# Nanobody substitutions against an Alteromonadales DUF4279 protein

The target is a DUF4279 domain-containing protein from Alteromonadales.

Target sequence: MACYLRVYGDDLNVIELLEAHNIKPSKIWKKGLPRFKSAPSKLNSNSGFNVLISGAEWDEFEKQKLDALKYLEEHKSTLSSIAMYSGVDSGYLDFGIEWRDVTVQCDSFPPNLIKLVGQIGFGIELSQYTPDEEDD

Starting nanobody, numbered sequentially along the chain: QVQLVESGGGLVQVGGSLRLSCVVSGSIFSLSIIGWYRQAPGKRREMVADINILDETVYAGSVKGRFTISRDNAKKTSYLQMNNVKPEDTGVYYCRLKYGRPYWGQGTQVTVSS

Folding the sequences together gives this model.
Amino acid sequence: MACYLRVYGDDLNVIELLEAHNIKPSKIWKKGLPRFKSAPSKLNSNSGFNVLISGAEWDEFEKQKLDALKYLEEHKSTLSSIAMYSGVDSGYLDFGIEWRDVTVQCDSFPPNLIKLVGQIGFGIELSQYTPDEEDD
Amino acid sequence: QVQLVESGGGLVQVGGSLRLSCVVSGSIFSLSIIGWYRQAPGKRREMVADINILDETVYAGSVKGRFTISRDNAKKTSYLQMNNVKPEDTGVYYCRLKYGRPYWGQGTQVTVSS
Repeated sequence: MACYLRVYGDDLNVIELLEAHNIKPSKIWKKGLPRFKSAPSKLNSNSGFNVLISGAEWDEFEKQKLDALKYLEEHKSTLSSIAMYSGVDSGYLDFGIEWRDVTVQCDSFPPNLIKLVGQIGFGIELSQYTPDEEDD
Repeated sequence: QVQLVESGGGLVQVGGSLRLSCVVSGSIFSLSIIGWYRQAPGKRREMVADINILDETVYAGSVKGRFTISRDNAKKTSYLQMNNVKPEDTGVYYCRLKYGRPYWGQGTQVTVSS
């Protein structure tokens, strides 16, 4: 699990958007098509795409944030255009992190990352996973 | 709750001008992408113009050079200045605010007469 950019909308022509911005997506989905191959009766409620921003693992949250900041700085103009593209309803950076063995888990974002995401018009999602583990 | 109220629509002659306004209730206006969409009879709703929190703008090709979007954060209002209007500009104009998700106004009718 890693950091992904997700962009979607109810009336989004996702192929047109990707071609207009020369974006190489990791995944595309279209409204009305099956969401999962294993559950073809569950249909997408919107159209969109995601991009792998950081391949850093769940326990490498600091690296995910650094990779995201570099990506946003490098692509700010393009991402701002995407956020204002016809049919785009939402955009998020999704960070995947693990639950740690601590009483209270604090996960923080640097001010410049927060500012840049907001200026582009995107939000932040934090996906929190319990590790699959085989304790000895 | 967030409410968007459009005004300024009506009848305008070909080549004329019209200014649409969208007043947004709530504190999120200055934190949002604001846009104008339109829907002509028998057509899909399409983007006309968007403006982000840095006042960067995007326009549909069919209106570029004729329409201008702007925002006034103090008044929580977005404007769409429509100049040199054409019959093709006839439709219902919707204000849209994006703050995590889209919020829509009820629309205002613009009719361009020849």

Every structure and outcome described here comes from computational prediction, not measurement.

## Ile53Pro, Lys98Arg and Gly100Phe

The mutant combining Ile53Pro, Lys98Arg and Gly100Phe comes out far behind the starting design, which remains the baseline. In that design, CDR2 Ile53 rests against target Gln119. In CDR3, Lys98 hydrogen-bonds to the target backbone at Ala83 and Val88, and the Gly100 backbone bonds to target Ser90 and Tyr92. The mutant has no reliable pose. Adding proline or removing glycine could distort a loop, but neither effect is isolated.

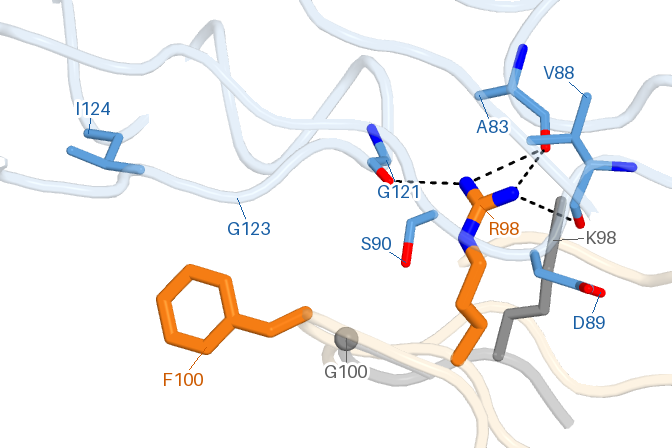
Lys98Arg and Gly100Phe near target Ala83, Asp89 and Ser90, with old side chains gray, new ones orange and target residues blue. Here and below, any dashes link polar atoms that lie close in one sampled model; some don't hold up in repeat predictions, and the text doesn't count them.

## Arg96Lys, Lys98Met and Gly100Tyr

Together, Arg96Lys, Lys98Met and Gly100Tyr also fall far behind in the prediction. All three original CDR3 residues hydrogen-bond to the target, Arg96 through the backbone of target Val88. Methionine cannot replace lysine as a donor, which may contribute, but the mutant's placement is too uncertain to tell.

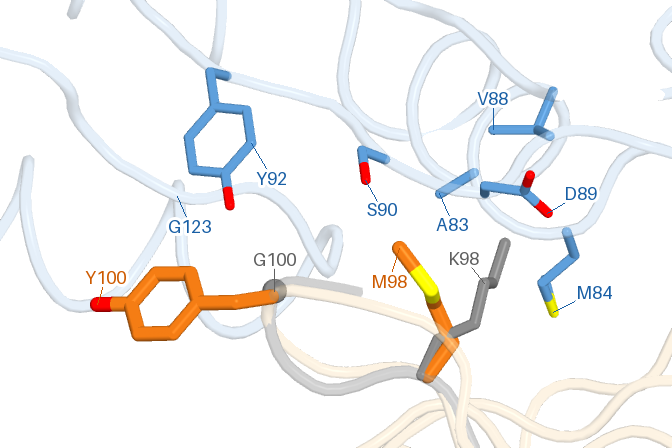
Gly100Tyr and Lys98Met, overlaid on the baseline pose, near target Ala83, Val88, Ser90 and Tyr92.

## Glu56Lys

Glu56Lys alone puts the design far behind. The CDR2 glutamate only grazes target Ser80 and Met84, yet reversing its charge leaves no dependable model of the complex. Such light contacts do not explain so large a loss.

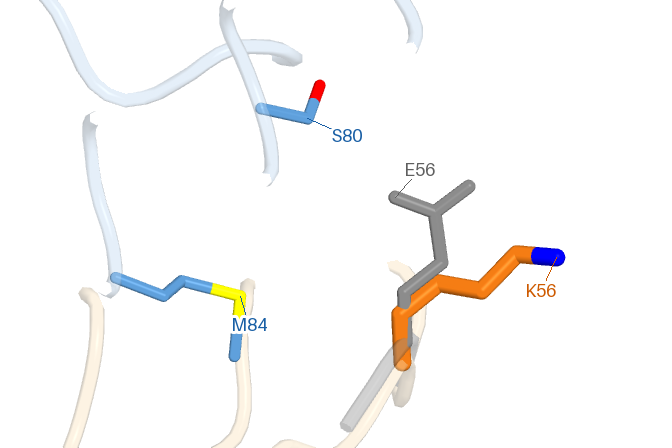
Glu56Lys beside target Ser80 and Met84.

## Leu54Glu

With Leu54Glu, the mutant comes out behind the baseline. The CDR2 leucine lies against Gln119 in a target helix, and glutamate replaces that nonpolar surface with a charge. The new contacts cannot be assigned with confidence, so the cause remains open.

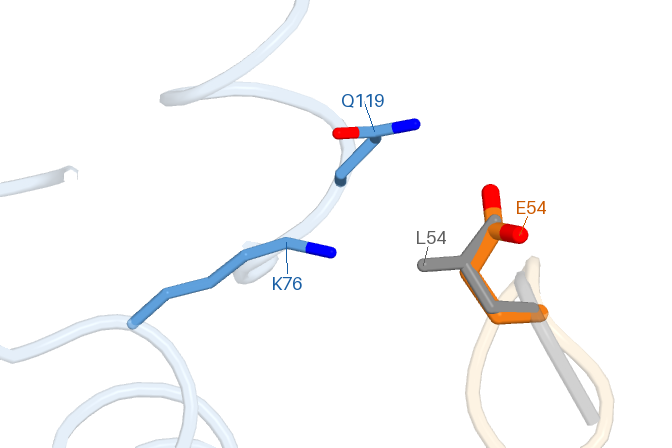
Leu54Glu with target Lys76 and Gln119.

## Val58Leu

The prediction places Val58Leu far behind. Valine in CDR2 sits against target Met84, while the leucine mutant has no well-defined binding position. Both side chains are hydrophobic, which suggests that valine's smaller size or beta branching matters here.

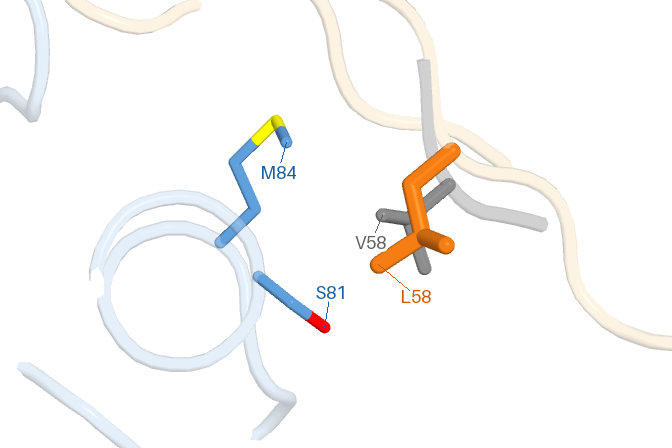
Val58Leu next to target Ser81 and Met84.

## Ile33Leu, Asn52Phe and Glu56Asp

Combining Ile33Leu, Asn52Phe and Glu56Asp leaves the mutant far behind the starting design. Originally, CDR1 Ile33 contacts target Ala83 and Met84, CDR2 Asn52 lies against the same methionine, and Glu56 brushes it. A phenyl ring might crowd this cluster, although three simultaneous substitutions and an unreliable pose make that speculative.

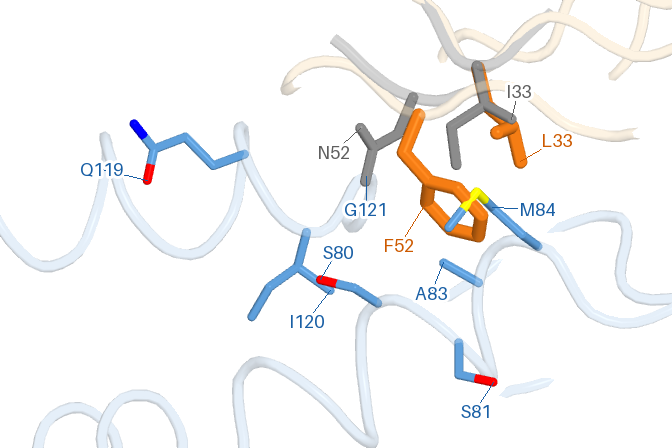
Ile33Leu and Asn52Phe, overlaid on the baseline pose, near target Ala83, Met84 and Gln119.

## Leu54Glu, Glu56Leu and Lys98Arg

The mutant carrying Leu54Glu, Glu56Leu and Lys98Arg comes out far ahead in the prediction and becomes the baseline. Glu54 keeps the contact with target Gln119 and adds a salt bridge to target Lys76. Leu56 settles against target Met84, giving it a nonpolar partner where glutamate hardly reached.

Arg98 retains the hydrogen bond to the target's Ala83 backbone and the contact with Asp89, but trades the backbone of Val88 for that of Gly121. Framework Met47 also gains a backbone hydrogen bond to target Ser86. Since Leu54Glu alone falls behind, any benefit from it appears to depend on the accompanying substitutions.

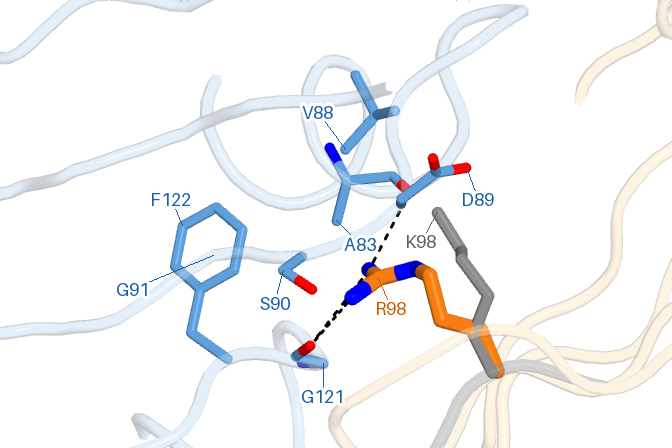
Lys98Arg among target Ala83, Val88, Asp89 and Gly121.

## Arg98Lys

The reversion Arg98Lys, with Glu54 and Leu56 retained, drops far behind the new baseline. Lysine gives up the backbone of target Gly121 and returns to Val88, keeping the Ala83 and Asp89 contacts. This isolates Arg98 as important in this background, probably because its longer side chain and broad guanidinium group can bridge Ala83 and Gly121. Arginine stays.

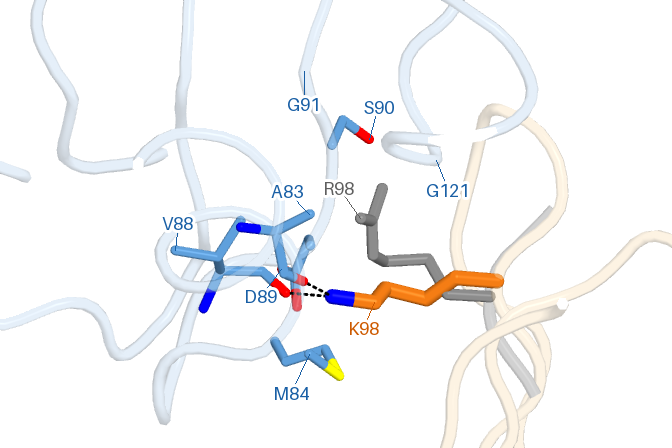
Arg98Lys with target Ala83, Val88, Asp89 and Gly121.

## Asp50Asn, Ile53Leu and Pro102Phe

Asp50Asn, Ile53Leu and Pro102Phe together land far behind. In the baseline, these residues lie against target Met84, Gln119 and Asp89, respectively. Replacing the compact CDR3 proline with an aromatic residue could reshape that loop, but the mutant cannot be placed reliably, and either CDR2 substitution could also be responsible.

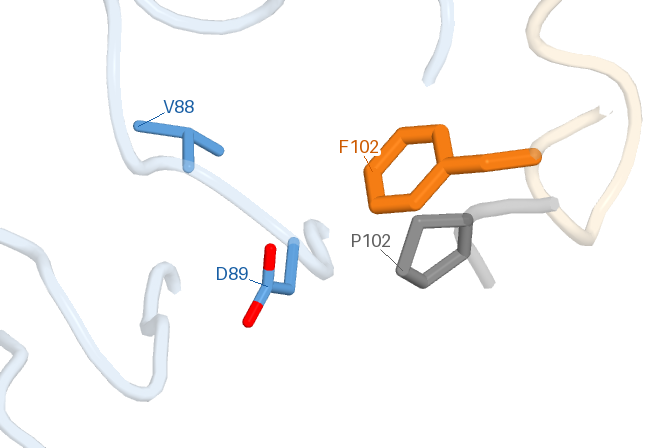
Pro102Phe beside target Val88 and Asp89.

## Asp50Met, Leu56Met and Arg98Trp

A mutant with Asp50Met, Leu56Met and Arg98Trp trails the baseline by a wide margin. It alters the residues at 50 and 56 that meet target Met84, removes the arginine linking target Ala83 and Gly121, and yields no trustworthy pose. Tryptophan is unlikely to reproduce that link, though the methionines may share the blame.

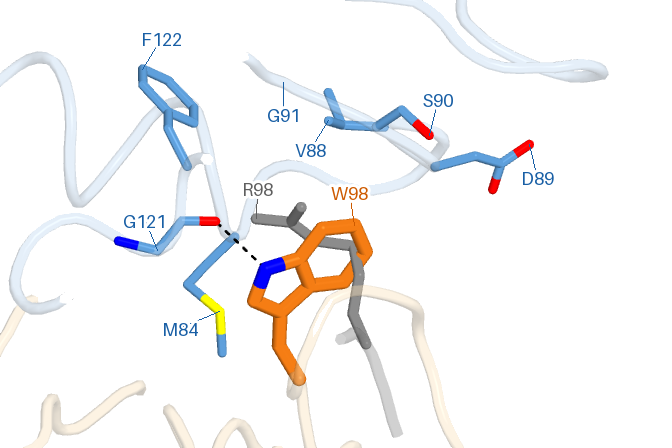
Arg98Trp near target Met84, Asp89 and Gly121.

## Ile51Glu, Arg96Lys and Arg101Thr

The prediction puts Ile51Glu with Arg96Lys and Arg101Thr far behind. Baseline Arg96 bonds to the backbone of target Val88 and forms a salt bridge with Asp89, whereas Ile51 and Arg101 make only glancing contact with the target. The mutant's pose is uncertain. Lysine may fail to serve both of Arg96's partners, or a charge at the usually inward-facing position 51 may disturb the nanobody.

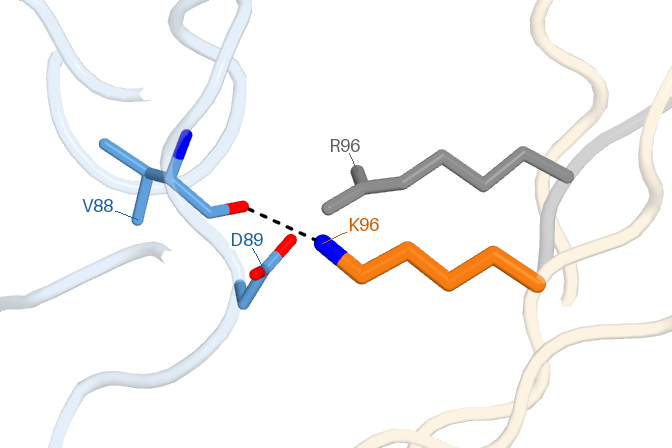
Arg96Lys next to target Val88 and Asp89.

## Ile33Val

On its own, Ile33Val comes out far behind. Isoleucine fits against target Ala83 and Met84, while valine, one carbon smaller, gives no convincing arrangement of the complex. This nonpolar contact seems to depend on a close match of shape.

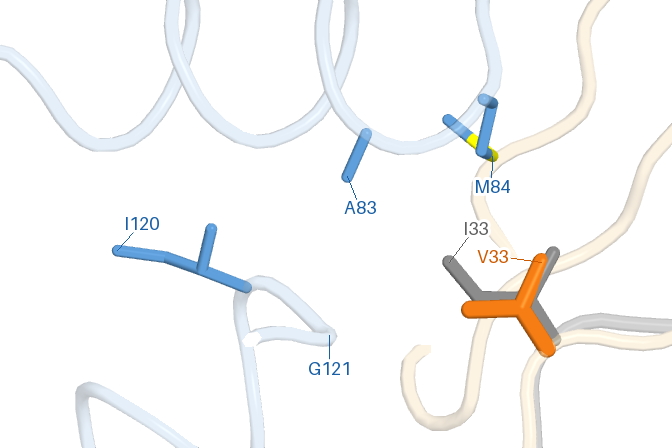
Ile33Val near target Ala83, Met84, Ile120 and Gly121.

## Arg98His

Arg98His falls far behind as well. Arginine reaches the target backbone at both Ala83 and Gly121, but no contacts can be trusted for histidine. Its shorter, mostly neutral side chain probably cannot span those sites, consistent with the geometric explanation for lysine.

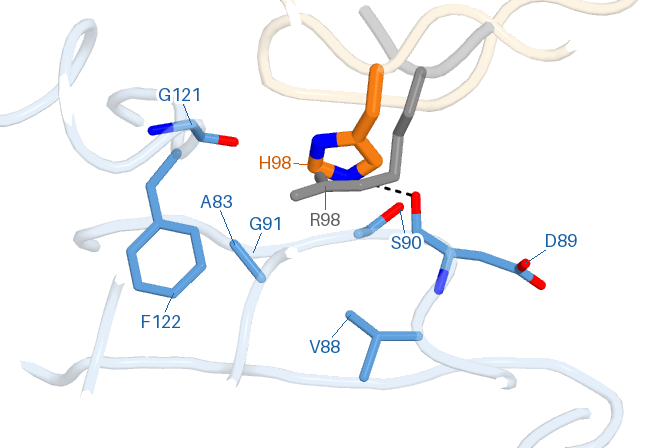
Arg98His among target Ala83, Asp89 and Gly121.

## Asp50Ser

Asp50Ser moves ahead in the prediction and joins the baseline. Both aspartate and serine lie against target Met84, so the contacts alone do not explain the gain. A small, uncharged residue may be easier to bury beside methionine. The larger neutral residues tried here, asparagine and methionine, come with other substitutions and cannot test that idea.

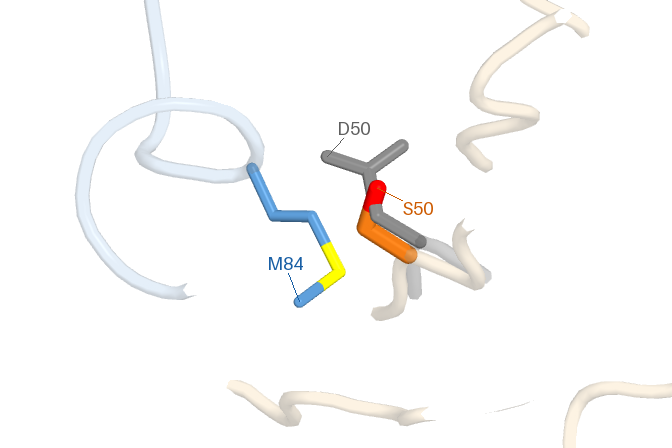
Asp50Ser beside target Met84.

## Ile33Met

Against the Ser50 baseline, Ile33Met comes out far behind and is not kept. Methionine still contacts target Ala83 and Met84, but the salt bridge between binder Glu54 and target Lys76 disappears. The longer, unbranched side chain may shift how the nanobody sits, again suggesting that shape matters at position 33.

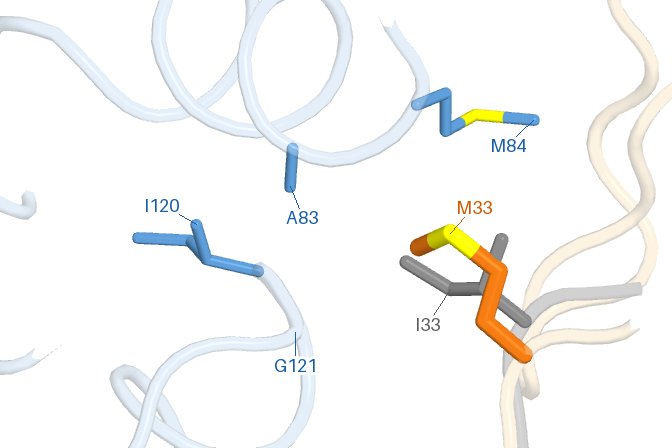
Ile33Met with target Ala83, Met84, Ile120 and Gly121.

## The resulting design and the target's preferences

The best design carries Asp50Ser, Leu54Glu, Glu56Leu and Lys98Arg. It comes out far ahead of the start, with an interface predicted at moderate confidence.

Final sequence: QVQLVESGGGLVQVGGSLRLSCVVSGSIFSLSIIGWYRQAPGKRREMVASINIEDLTVYAGSVKGRFTISRDNAKKTSYLQMNNVKPEDTGVYYCRLRYGRPYWGQGTQVTVSS

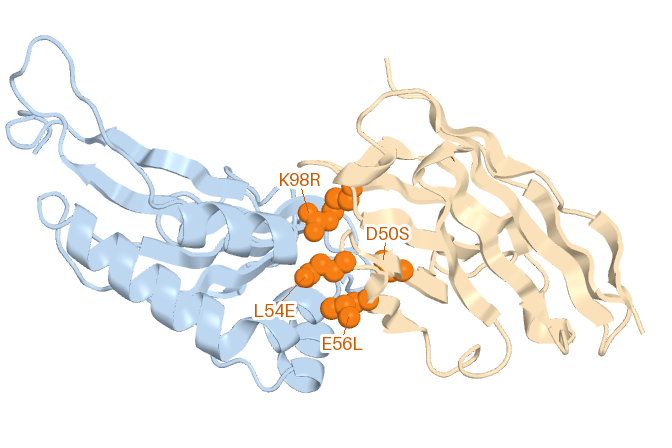
The whole final complex, with the target pale blue, the binder pale orange and side chains that differ from the start as orange spheres.

The predictions favor a binder that hydrogen-bonds to the target's exposed backbone. Arginine at 98, bridging target Ala83 and Gly121, has the clearest support, although it does not rescue the mutant that also carries Pro53 and Phe100. Binder Arg96 engages target Val88 and Asp89, Gly100 bonds to Ser90 and Tyr92, and Pro102 rests on Asp89. Those three binder positions are varied only in combinations, so their individual needs are less certain. Framework Tyr37 and Met47, never varied, bond to target Gly87 and Ser86.

Around target Met84, the predictions favor a close fit from binder Ile33, Val58, Asn52 and a small, neutral Ser50. Leu56 is carried forward, but its contribution is never isolated and it is not among the final model's main contacts. Binder Ile53 and Glu54 lie against target Gln119, and the glutamate also pairs with target Lys76, though it is favored only in designs that include Leu56 and Arg98.

The single substitutions argue against lysine or histidine at 98, valine or methionine at 33, leucine at 58 and lysine at 56. Near target Met84, even a conservative hydrophobic swap can carry a large predicted cost.